An antibody Fv against a Pedobacter DUF2007 protein

Our target is a DUF2007 domain-containing protein from an unclassified Pedobacter, possibly just one domain of it.

Target sequence: MKNDSGRLVQVFSGDVWKAKMIESMFLEHDLPCMVKNEHMSSIESPAVSAGGFNAAEVWVAAENAELAGQLVQEFFS

The site is mostly helical. It offers exposed aromatic and methionine side chains among lysines and glutamates, with strand and loop residues alongside.

Starting Fv: VH: QVQLQESGAEVMKPGASVKISCKATGYTSTRYYIEWMKQRPGGGLEYIGEIYMSNGETYYNEKFKGKATFTADTSSNTAYMQLSSLTSEDSAVYYCARLGHSYSYWGQGTTLTVSS VL: DIELTQSPATLSVTPGDSVSLSCRASQSVKKFLHWYQQKSHEPPRLLIKYATQSLSGIPSRFSGSGSGTDFTLSINSVETEDFGMYFCGQMFSSYITFGGGTKLEIK

Predicted starting complex, target first:
């Protein structure tokens, strides 16, 4: 996919479950996003870190960043 | 509209492997997860893990690493779960699910019986 | 892991009764607690998402309350189709965990 990588902004970083629900919520609002997943299944790090292994990021086009940020805040409110 | 159809019931011997399928219909995108759940007699539900259909990325509950393996066929919108080295402890109903912000779709369940 | 403890294990009622089902989390899950109904030989059905939000098509007699560690599913005037199992599930941690369930049965 050709995206304008200089125009993407991160609006969420956290565990995979929250990222997947945020992605699902964005799709309901017709808001394109990209989920980047630092999945820990190939990394044998101990489960000692709070919050678990499954780090994920949700990125949107910069022109959508304000709406996306508001939706993420409402998701956690 | 969205439906998840699982493969049929299985009766297996200890030590064997089984592969359960979950075909999704009613949606054209592959940008979704399929979650897998185990339900033993008596009602308890356990999350096994999940697979992202568009790229095949998997996440496993540590309890099921080495027991369960997920794969996906994006051309047919079908997810698979293989259970290896079966024991009587694996006898359960297995569900696939597609869980989103405003929806929850579940397959009908696949009953697995492991006995001598 | 976050344990979810549901009580009571069984609740015997007559249609028309109003009931409350309890789910307690071993640590805060904030609002990330969901309620499911499972009738015999059927998959779970999502009733309430995020502790309090009813899904479209769920009868208004079902309501959820609570936040953090203590959650309640209320059924106002139980109907005969409501009998079955009820589970809470949390999506606060890295993966879902479920309560042991409450069986709602006819008295």
């Amino acid at each position: 996919m050709k995206n304008d990588s200089g125009r993407l902004v991160q609006v969420f970083s956290g565990d995979v479950w929250k990222a997947k629900m945020i992605e699902s919520m964005f799709l309901e609002h017709d808001l394109p996003c990209m989920v980047k997943n630092e999945h820990m299944s190939s990394i044998e790090s101990p489960a000692v870190s709070a919050g678990g292994f499954n780090a994920a990021e949700v990125w949107v086009a910069a022109e959508n960043a304000e709406l996306a940020g508001q939706l993420v805040q409402e998701f956690f409110s | 509209q969205v439906q998840l159809q699982e493969s049929g019931a299985e009766v297996m011997k200890p030590g064997a492997s089984v592969k359960i399928s979950c075909k999704a219909t009613g949606y054209t995108s592959t940008r979704y997860y399929i979650e897998w759940m185990k339900q033993r007699p008596g009602g308890g539900l356990e999350y096994i893990g999940e697979i992202y259909m568009s790229n095949g990325e998997t996440y496993y509950n540590e309890k099921f690493k080495g027991k369960a393996t997920f794969t996906a066929d994006t051309s047919s919108n079908t997810a698979y779960m293989q259970l290896s080295s079966l024991t009587s402890e694996d006898s359960a109903v297995y569900y696939c699910a597609r869980l989103g912000h405003s929806y929850s779709y579940w397959g009908q369940g696949t009953t697995l019986t492991v006995s001598s | 892991d976050i344990e979810l403890t549901q009580s009571p294990a069984t609740l015997s009622v007559t249609p028309g009764d109003s009931v409350s089902l309890s789910c307690r989390a071993s640590q805060s899950v904030k609002k990330f607690l969901h309620w499911y109904q499972q009738k015999s030989h059927e998959p779970p059905r999502l009733l309430i998402k995020y502790a309090t939000q009813s899904l479209s098509g769920i009868p208004s007699r079902f309501s959820g309350s609570g936040s953090g560690t203590d959650f309640t599913l209320s059924i106002n005037s139980v109907e005969t189709e409501d009998f079955g199992m009820y589970f809470c599930g949390q999506m606060f941690s890295s993966y879902i965990t479920f309560g042991g369930g409450t069986k709602l049965e006819i008295k």

Every structure and binding outcome here is computed, and none is measured. Binder residues carry HC or LC, for heavy or light chain, and unlabelled residues belong to the target. Numbering runs sequentially along each chain. We compare each variant with the reference, the best design so far.

Variant 1 combines HC p.Arg31Ser, HC p.Met53Ile, HC p.His101Val and LC p.Ile96Lys. HC Arg31 pairs with Glu23, HC Met53 has no stable contact, and LC Ile96 rests on Trp17. HC His101, in the third heavy-chain loop, touches Ser24, Met25, Glu28 and Phe75. Under these changes, predicted affinity moves sharply downward. No reliable pose emerges, and we cannot apportion the blame.

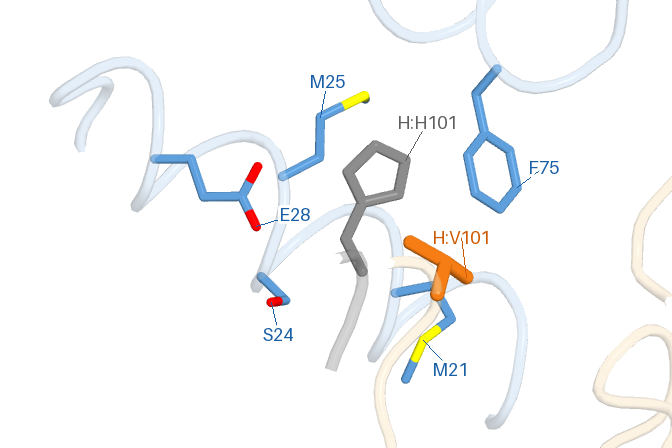
HC p.His101Val overlaid on the reference pose near Ser24, Met25 and Phe75, with the old side chain gray, the new one orange and the target blue. These views use one predicted model apiece and draw its polar contacts as dashes; the text goes by what most predictions agree on, which may be fewer bonds.

Variant 2 makes HC p.Thr58Trp, HC p.Tyr59Phe, HC p.Ser102Glu and LC p.Ile96Pro. HC Thr58 has no lasting contact, HC Tyr59 hydrogen-bonds to Asn37, HC Ser102 to Glu28, and LC Ile96 meets Trp17. Predicted binding is on par with the reference. HC Trp58 reaches Ser41 and Ser42, HC Phe59 meets Met40, and LC Pro96 retains Trp17. But HC Glu102 puts negative charge beside Glu28, so gains and costs may cancel.

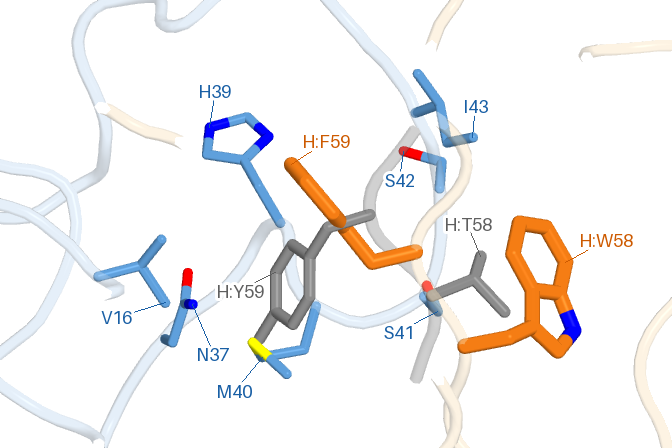
HC p.Tyr59Phe and HC p.Thr58Trp near Asn37, Met40, Ser41 and Ser42.

Variant 3 is HC p.His101Val alone. The histidine lies against Ser24, Met25, Glu28 and Phe75, and its backbone hydrogen-bonds to Ser24. Here is the computed call: binding is far down. The model finds no dependable pose. A short, branched valine probably cannot cover the surface that the flat, polar ring does.

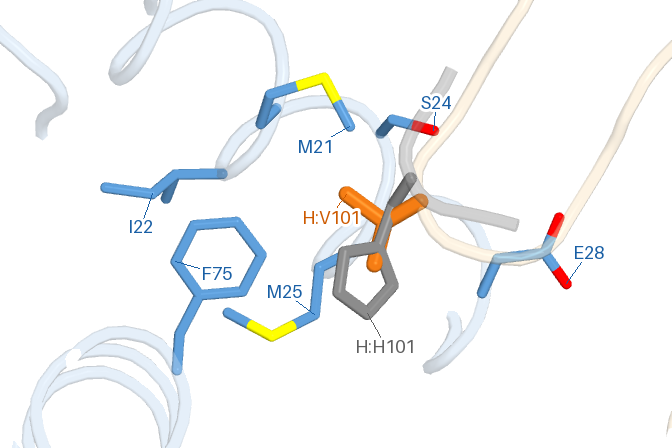
HC p.His101Val beside Ser24, Met25, Glu28 and Phe75.

Variant 4 brings HC p.Arg31Asp, HC p.Tyr52Leu and HC p.His101Tyr. HC Arg31 and HC Tyr52 both engage Glu23, while HC His101 sits against Met25 and Phe75. Expected affinity moves downward, and the pose is uncertain. Removing both partners of Glu23 while bringing in an acid may hurt, so the tyrosine cannot be judged separately.

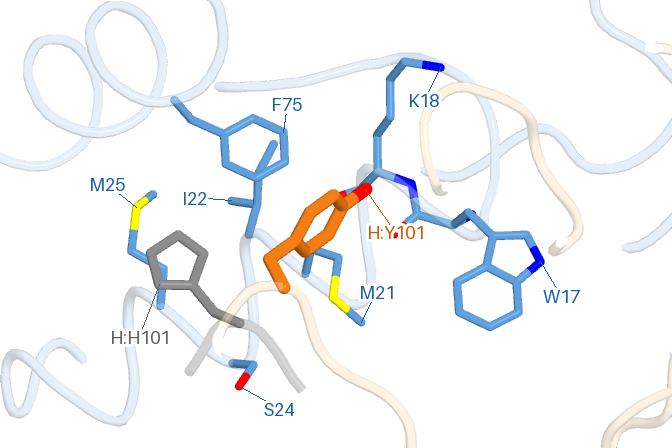
HC p.His101Tyr overlaid on the reference pose near Ser24, Met25 and Phe75.

Variant 5 carries HC p.Thr58Gln, HC p.Tyr59Val, HC p.Gly100Arg and HC p.His101Leu. HC Thr58 is free of stable contacts, HC Tyr59 bonds to Asn37, HC Gly100 grazes Met21 and Ser24, and HC His101 fills its patch by Phe75. Predicted binding is much worse than the reference's, with no settled pose. Losing the histidine could suffice, though arginine may also crowd the helix.

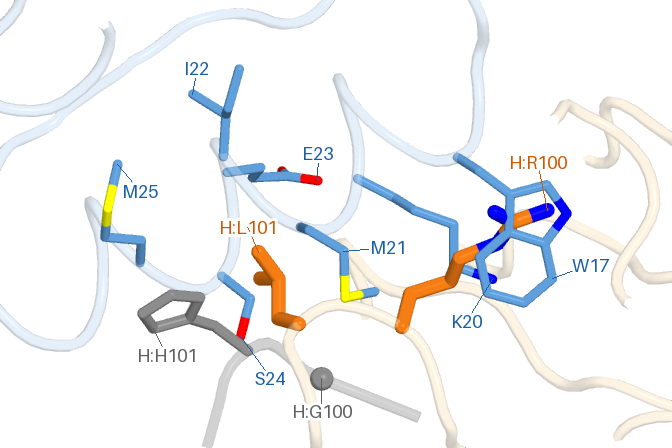
HC p.His101Leu and HC p.Gly100Arg overlaid on the reference pose near Met21, Ser24 and Met25.

Variant 6 is HC p.Tyr33His, in the first heavy-chain loop, where the tyrosine lies against Lys20. The computed call is a steep drop in binding. No trustworthy pose remains. A smaller, more polar ring probably covers the lysine's hydrocarbon stem less well.

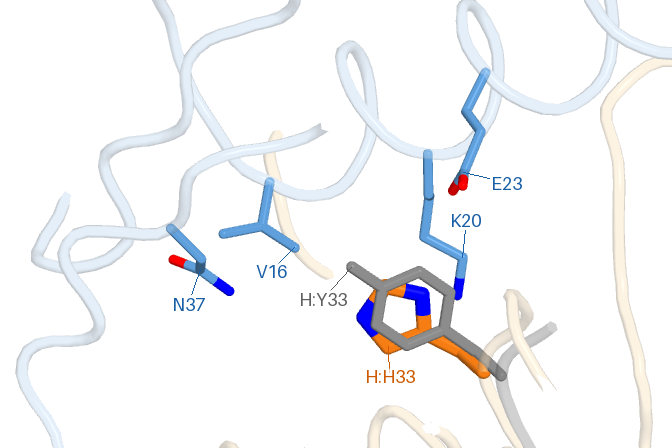
HC p.Tyr33His overlaid on the reference pose near Lys20 and Glu23.

Variant 7 is HC p.Glu57Tyr, in the second heavy-chain loop, where the glutamate only brushes Asn37. Predicted affinity moves upward, and this becomes the reference. The new ring settles against His39 and Met40, and HC Tyr52 also gains Met40. An aromatic face likely buries surface that the charged side chain left unused.

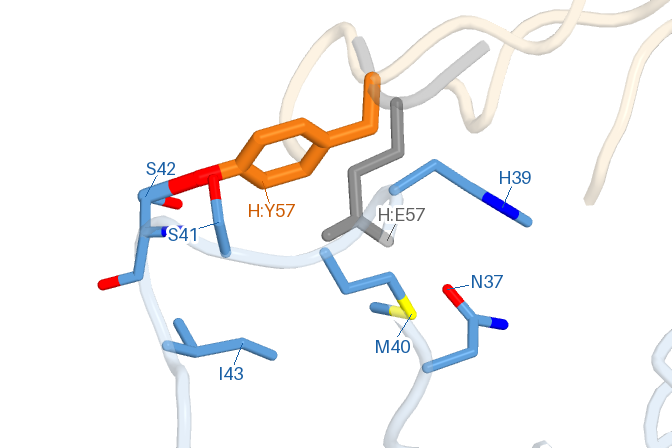
HC p.Glu57Tyr near Asn37, His39 and Met40.

Variant 8 combines HC p.Tyr33Gln, HC p.Tyr57Trp and LC p.Phe32Trp. The original rings cover, respectively, Lys20; His39 and Met40; and Lys18, Phe75 and Phe76. Modelled binding is far worse than the reference's, and the pose is unresolved. Given variant 6, we can suspect the loss of HC Tyr33, without clearing either tryptophan.

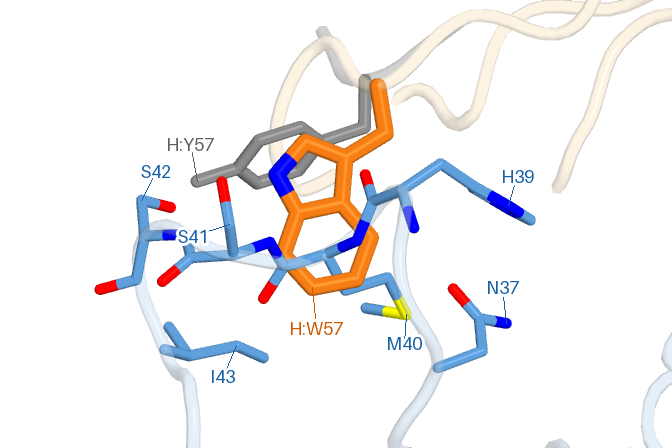
HC p.Tyr57Trp overlaid on the reference pose near His39 and Met40.

Variant 9 makes HC p.Tyr52Arg, LC p.Lys30Glu and LC p.Phe92Tyr. HC Tyr52 contacts Glu23 and Met40, LC Lys30 has no regular partner, and LC Phe92 holds Lys18 by packing and a backbone hydrogen bond. The computed call is that binding is up, so all three carry forward. HC Arg52 forms salt bridges with Glu23 and Glu38, while the light-chain positions keep their roles. Charge pairing is a plausible reason, though it is not isolated here.

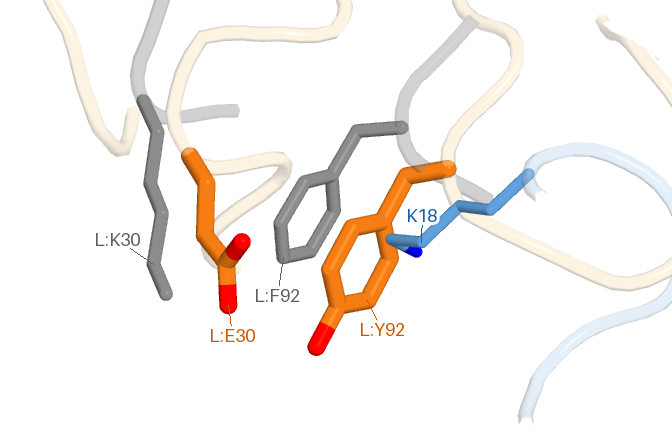
LC p.Phe92Tyr and LC p.Lys30Glu, shown with Lys18.

Variant 10 brings HC p.Tyr59Phe, LC p.Tyr50Phe, LC p.Met91Leu and LC p.Tyr92Met. In this reference, those residues meet Ser41 and Ser42, Phe75, Trp17, and Lys18, respectively. Predicted affinity moves downward. HC Phe59 disengages, LC Phe50 keeps Phe75, LC Leu91 turns to Met21, and LC Met92 switches to Trp17. HC Glu35 and HC Tyr47 lose their packing on Trp17, suggesting a disturbed seat for that tryptophan.

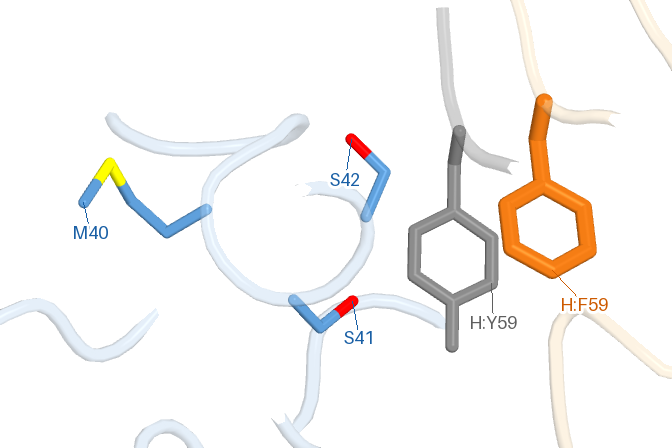
HC p.Tyr59Phe near Met40, Ser41 and Ser42.

Variant 11 carries HC p.Tyr57Arg, HC p.His101Pro and LC p.Tyr92Phe. HC Tyr57 leans on His39, HC His101 on Met25 and its neighbours, and LC Tyr92 on Lys18. Expected binding is much worse than the reference's, without a credible pose. Again the histidine is gone, and proline also constrains the backbone, though the other changes may contribute.

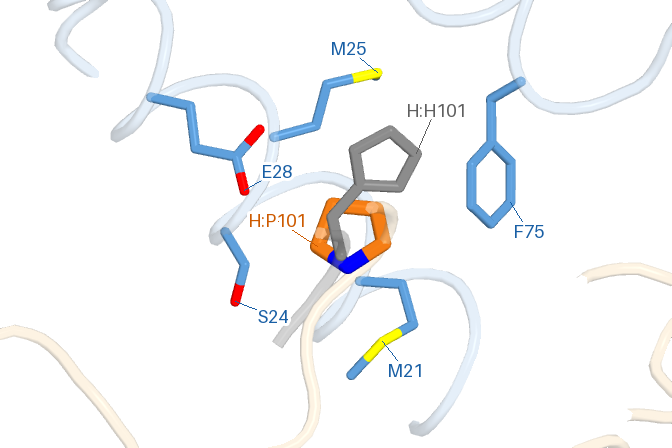
HC p.His101Pro beside Ser24, Met25, Glu28 and Phe75.

Variant 12 combines HC p.Tyr27Ser, HC p.Glu35Met, HC p.Arg52Met and HC p.Tyr57His. HC Tyr27 skims Leu27, HC Glu35 meets Trp17 and pairs with Lys20, HC Arg52 bridges Glu23 and Glu38, and HC Tyr57 touches His39. The computed call is that binding is down. HC Ser27 and HC Met52 find no stable partner, HC Met35 hardly reaches Trp17, and HC His57 moves to Ser41. The lost charge pairs are a likely cost.

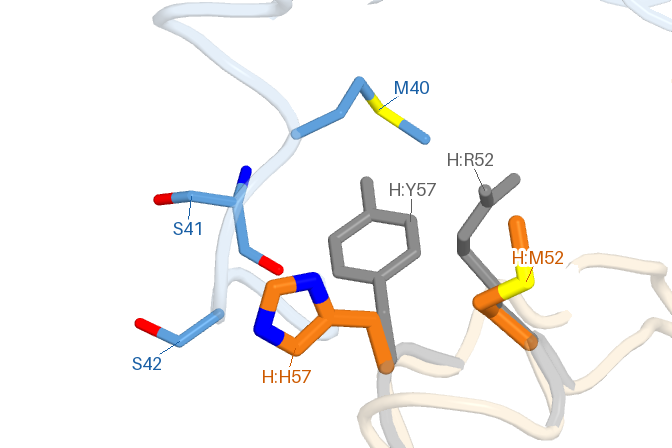
HC p.Tyr57His and HC p.Arg52Met near Met40, Ser41 and Ser42, with the reference overlaid on the variant's pose.

Variant 13 makes HC p.Glu50Asp, HC p.Tyr103Lys, LC p.Lys31Arg and LC p.Tyr92Leu. HC Glu50 pairs with Lys20, HC Tyr103 bonds to Ser24, LC Lys31 grips Phe75 through Ser77, and LC Tyr92 covers Lys18. Predicted affinity essentially does not move. HC Asp50 keeps its salt bridge and LC Arg31 keeps Ser77, but the other two barely engage. A new bridge from LC Glu30 to Lys18 may offset those losses and that of the HC Glu35 bridge.

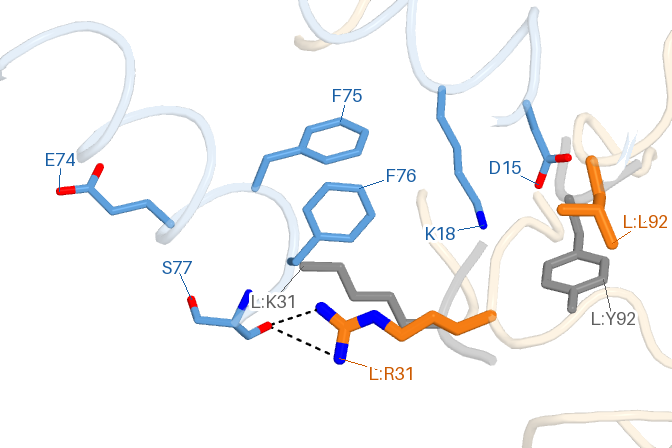
LC p.Lys31Arg and LC p.Tyr92Leu near Lys18, Phe76 and Ser77.

Variant 14 is HC p.Gly100Asn, where glycine lightly touches Met21 and Ser24. Modelled binding is worse than the reference's. The asparagine adds only glancing contact, while HC His101 loses Glu28 and HC Glu50 no longer packs against Lys20. In this setting, a side chain may nudge its neighbours out of place.

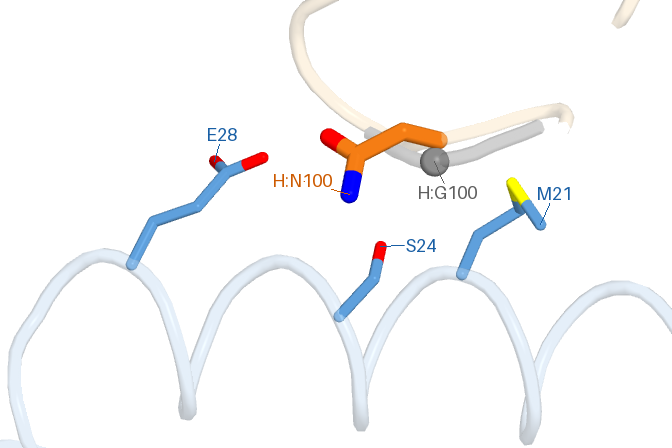
HC p.Gly100Asn near Met21, Ser24 and Glu28.

Variant 15 is HC p.Leu99Met, where leucine now just grazes Met21. The computed call is that binding is flat. Methionine only brushes Lys20 and Met21, so one loosely engaged hydrophobic residue seems to substitute for another.

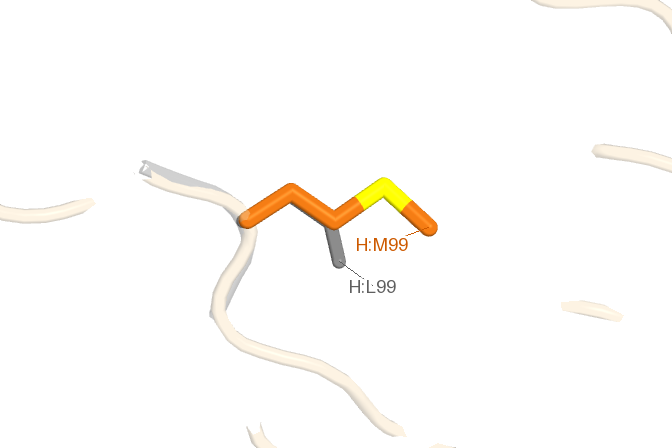
HC p.Leu99Met, with no target residue close enough to be drawn.

Variant 16 brings HC p.Arg52Asn, HC p.Ser102Tyr, HC p.Tyr103Phe and LC p.Ile96Glu. HC Arg52 bridges Glu23 and Glu38, HC Ser102 bonds to Glu28, HC Tyr103 to Ser24, and LC Ile96 packs against Trp17. Predicted affinity moves far downward. The new rings find packing around Ser24 and Glu28, but the polar links vanish, and LC Glu96, HC Glu35 and HC Tyr47 all leave Trp17. A charge probably suits that tryptophan's seat poorly at LC position 96.

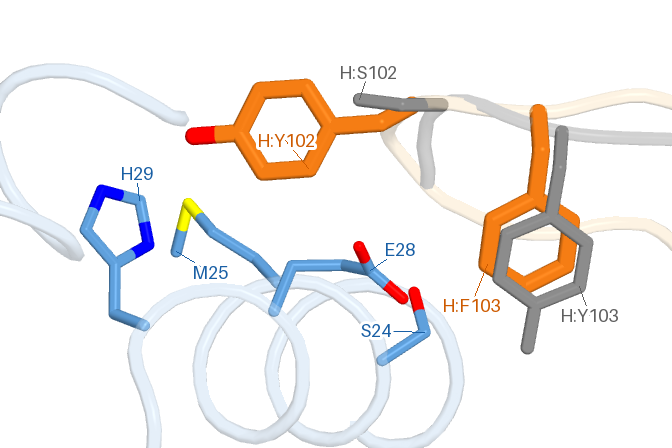
HC p.Ser102Tyr and HC p.Tyr103Phe near Ser24, Met25, Glu28 and His29.

Variant 17 combines HC p.Asn55Asp, HC p.Leu99Met, HC p.Gly100Asn and LC p.Tyr95Pro. The old residues make only faint contact, respectively with Glu38; Met21; Met21 and Ser24; and Trp17. Predicted binding is better than the reference's, and all four are kept. The pose shifts: HC Met99 packs against Trp17 and HC Asn100 against Ser24, while HC Asp55 and LC Pro95 make no stable contact. HC Arg52 trades Glu23 for Asn37, and HC Tyr33 bonds to Glu23. Neither HC p.Leu99Met nor HC p.Gly100Asn helped alone, so any benefit from them seems to depend on the combination.

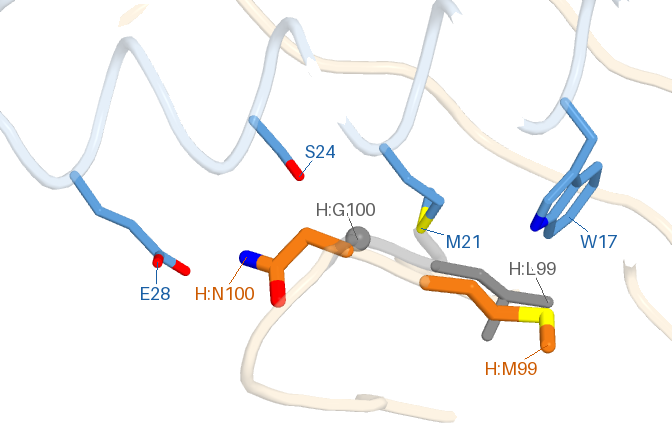
HC p.Leu99Met and HC p.Gly100Asn near Trp17, Met21, Ser24 and Glu28.

The best design overall is variant 17, which also inherits the changes of variants 7 and 9. It is predicted to bind far better than the start, with a confidently modelled interface.

Final Fv: VH: QVQLQESGAEVMKPGASVKISCKATGYTSTRYYIEWMKQRPGGGLEYIGEIRMSDGYTYYNEKFKGKATFTADTSSNTAYMQLSSLTSEDSAVYYCARMNHSYSYWGQGTTLTVSS VL: DIELTQSPATLSVTPGDSVSLSCRASQSVEKFLHWYQQKSHEPPRLLIKYATQSLSGIPSRFSGSGSGTDFTLSINSVETEDFGMYFCGQMYSSPITFGGGTKLEIK

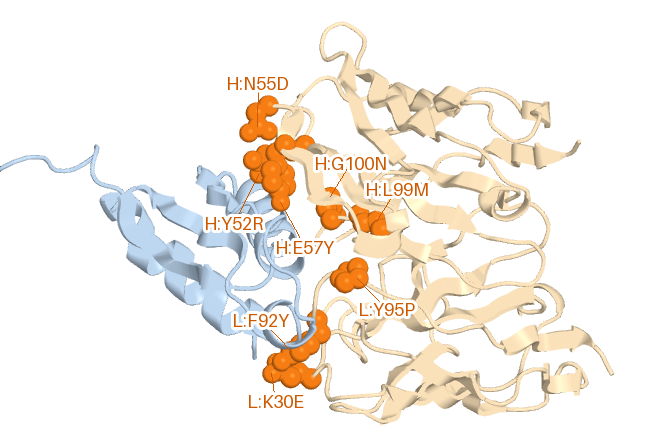
The final complex, with the target pale blue, the binder pale orange and side chains that differ from the start as orange spheres.

So what does this target want? The predictions favor keeping HC His101 against Met25 and Phe75, and HC Tyr33 over Lys20. They favor enclosing Trp17 with the hydrophobic HC Tyr47, HC Met99, LC Met91 and LC Ile96. Acids at HC positions 35 and 50 complement Lys20, and HC Arg31 complements Glu23.

Around that core, the favored design places HC Tyr57 and HC Arg52 by Asn37, and the small, polar HC Ser102 by Glu28. LC Phe32, LC Tyr50 and LC Tyr92 supply aromatic faces for the surface formed by Lys18, Phe75 and Phe76, with LC Lys31 bonding to the nearby backbone.

The predictions argue against replacing HC His101 or HC Tyr33 and, less directly, against stripping charge pairs or putting a charge at LC position 96. A side chain at HC position 100 is favored only in company, so judge it together with the changes around it.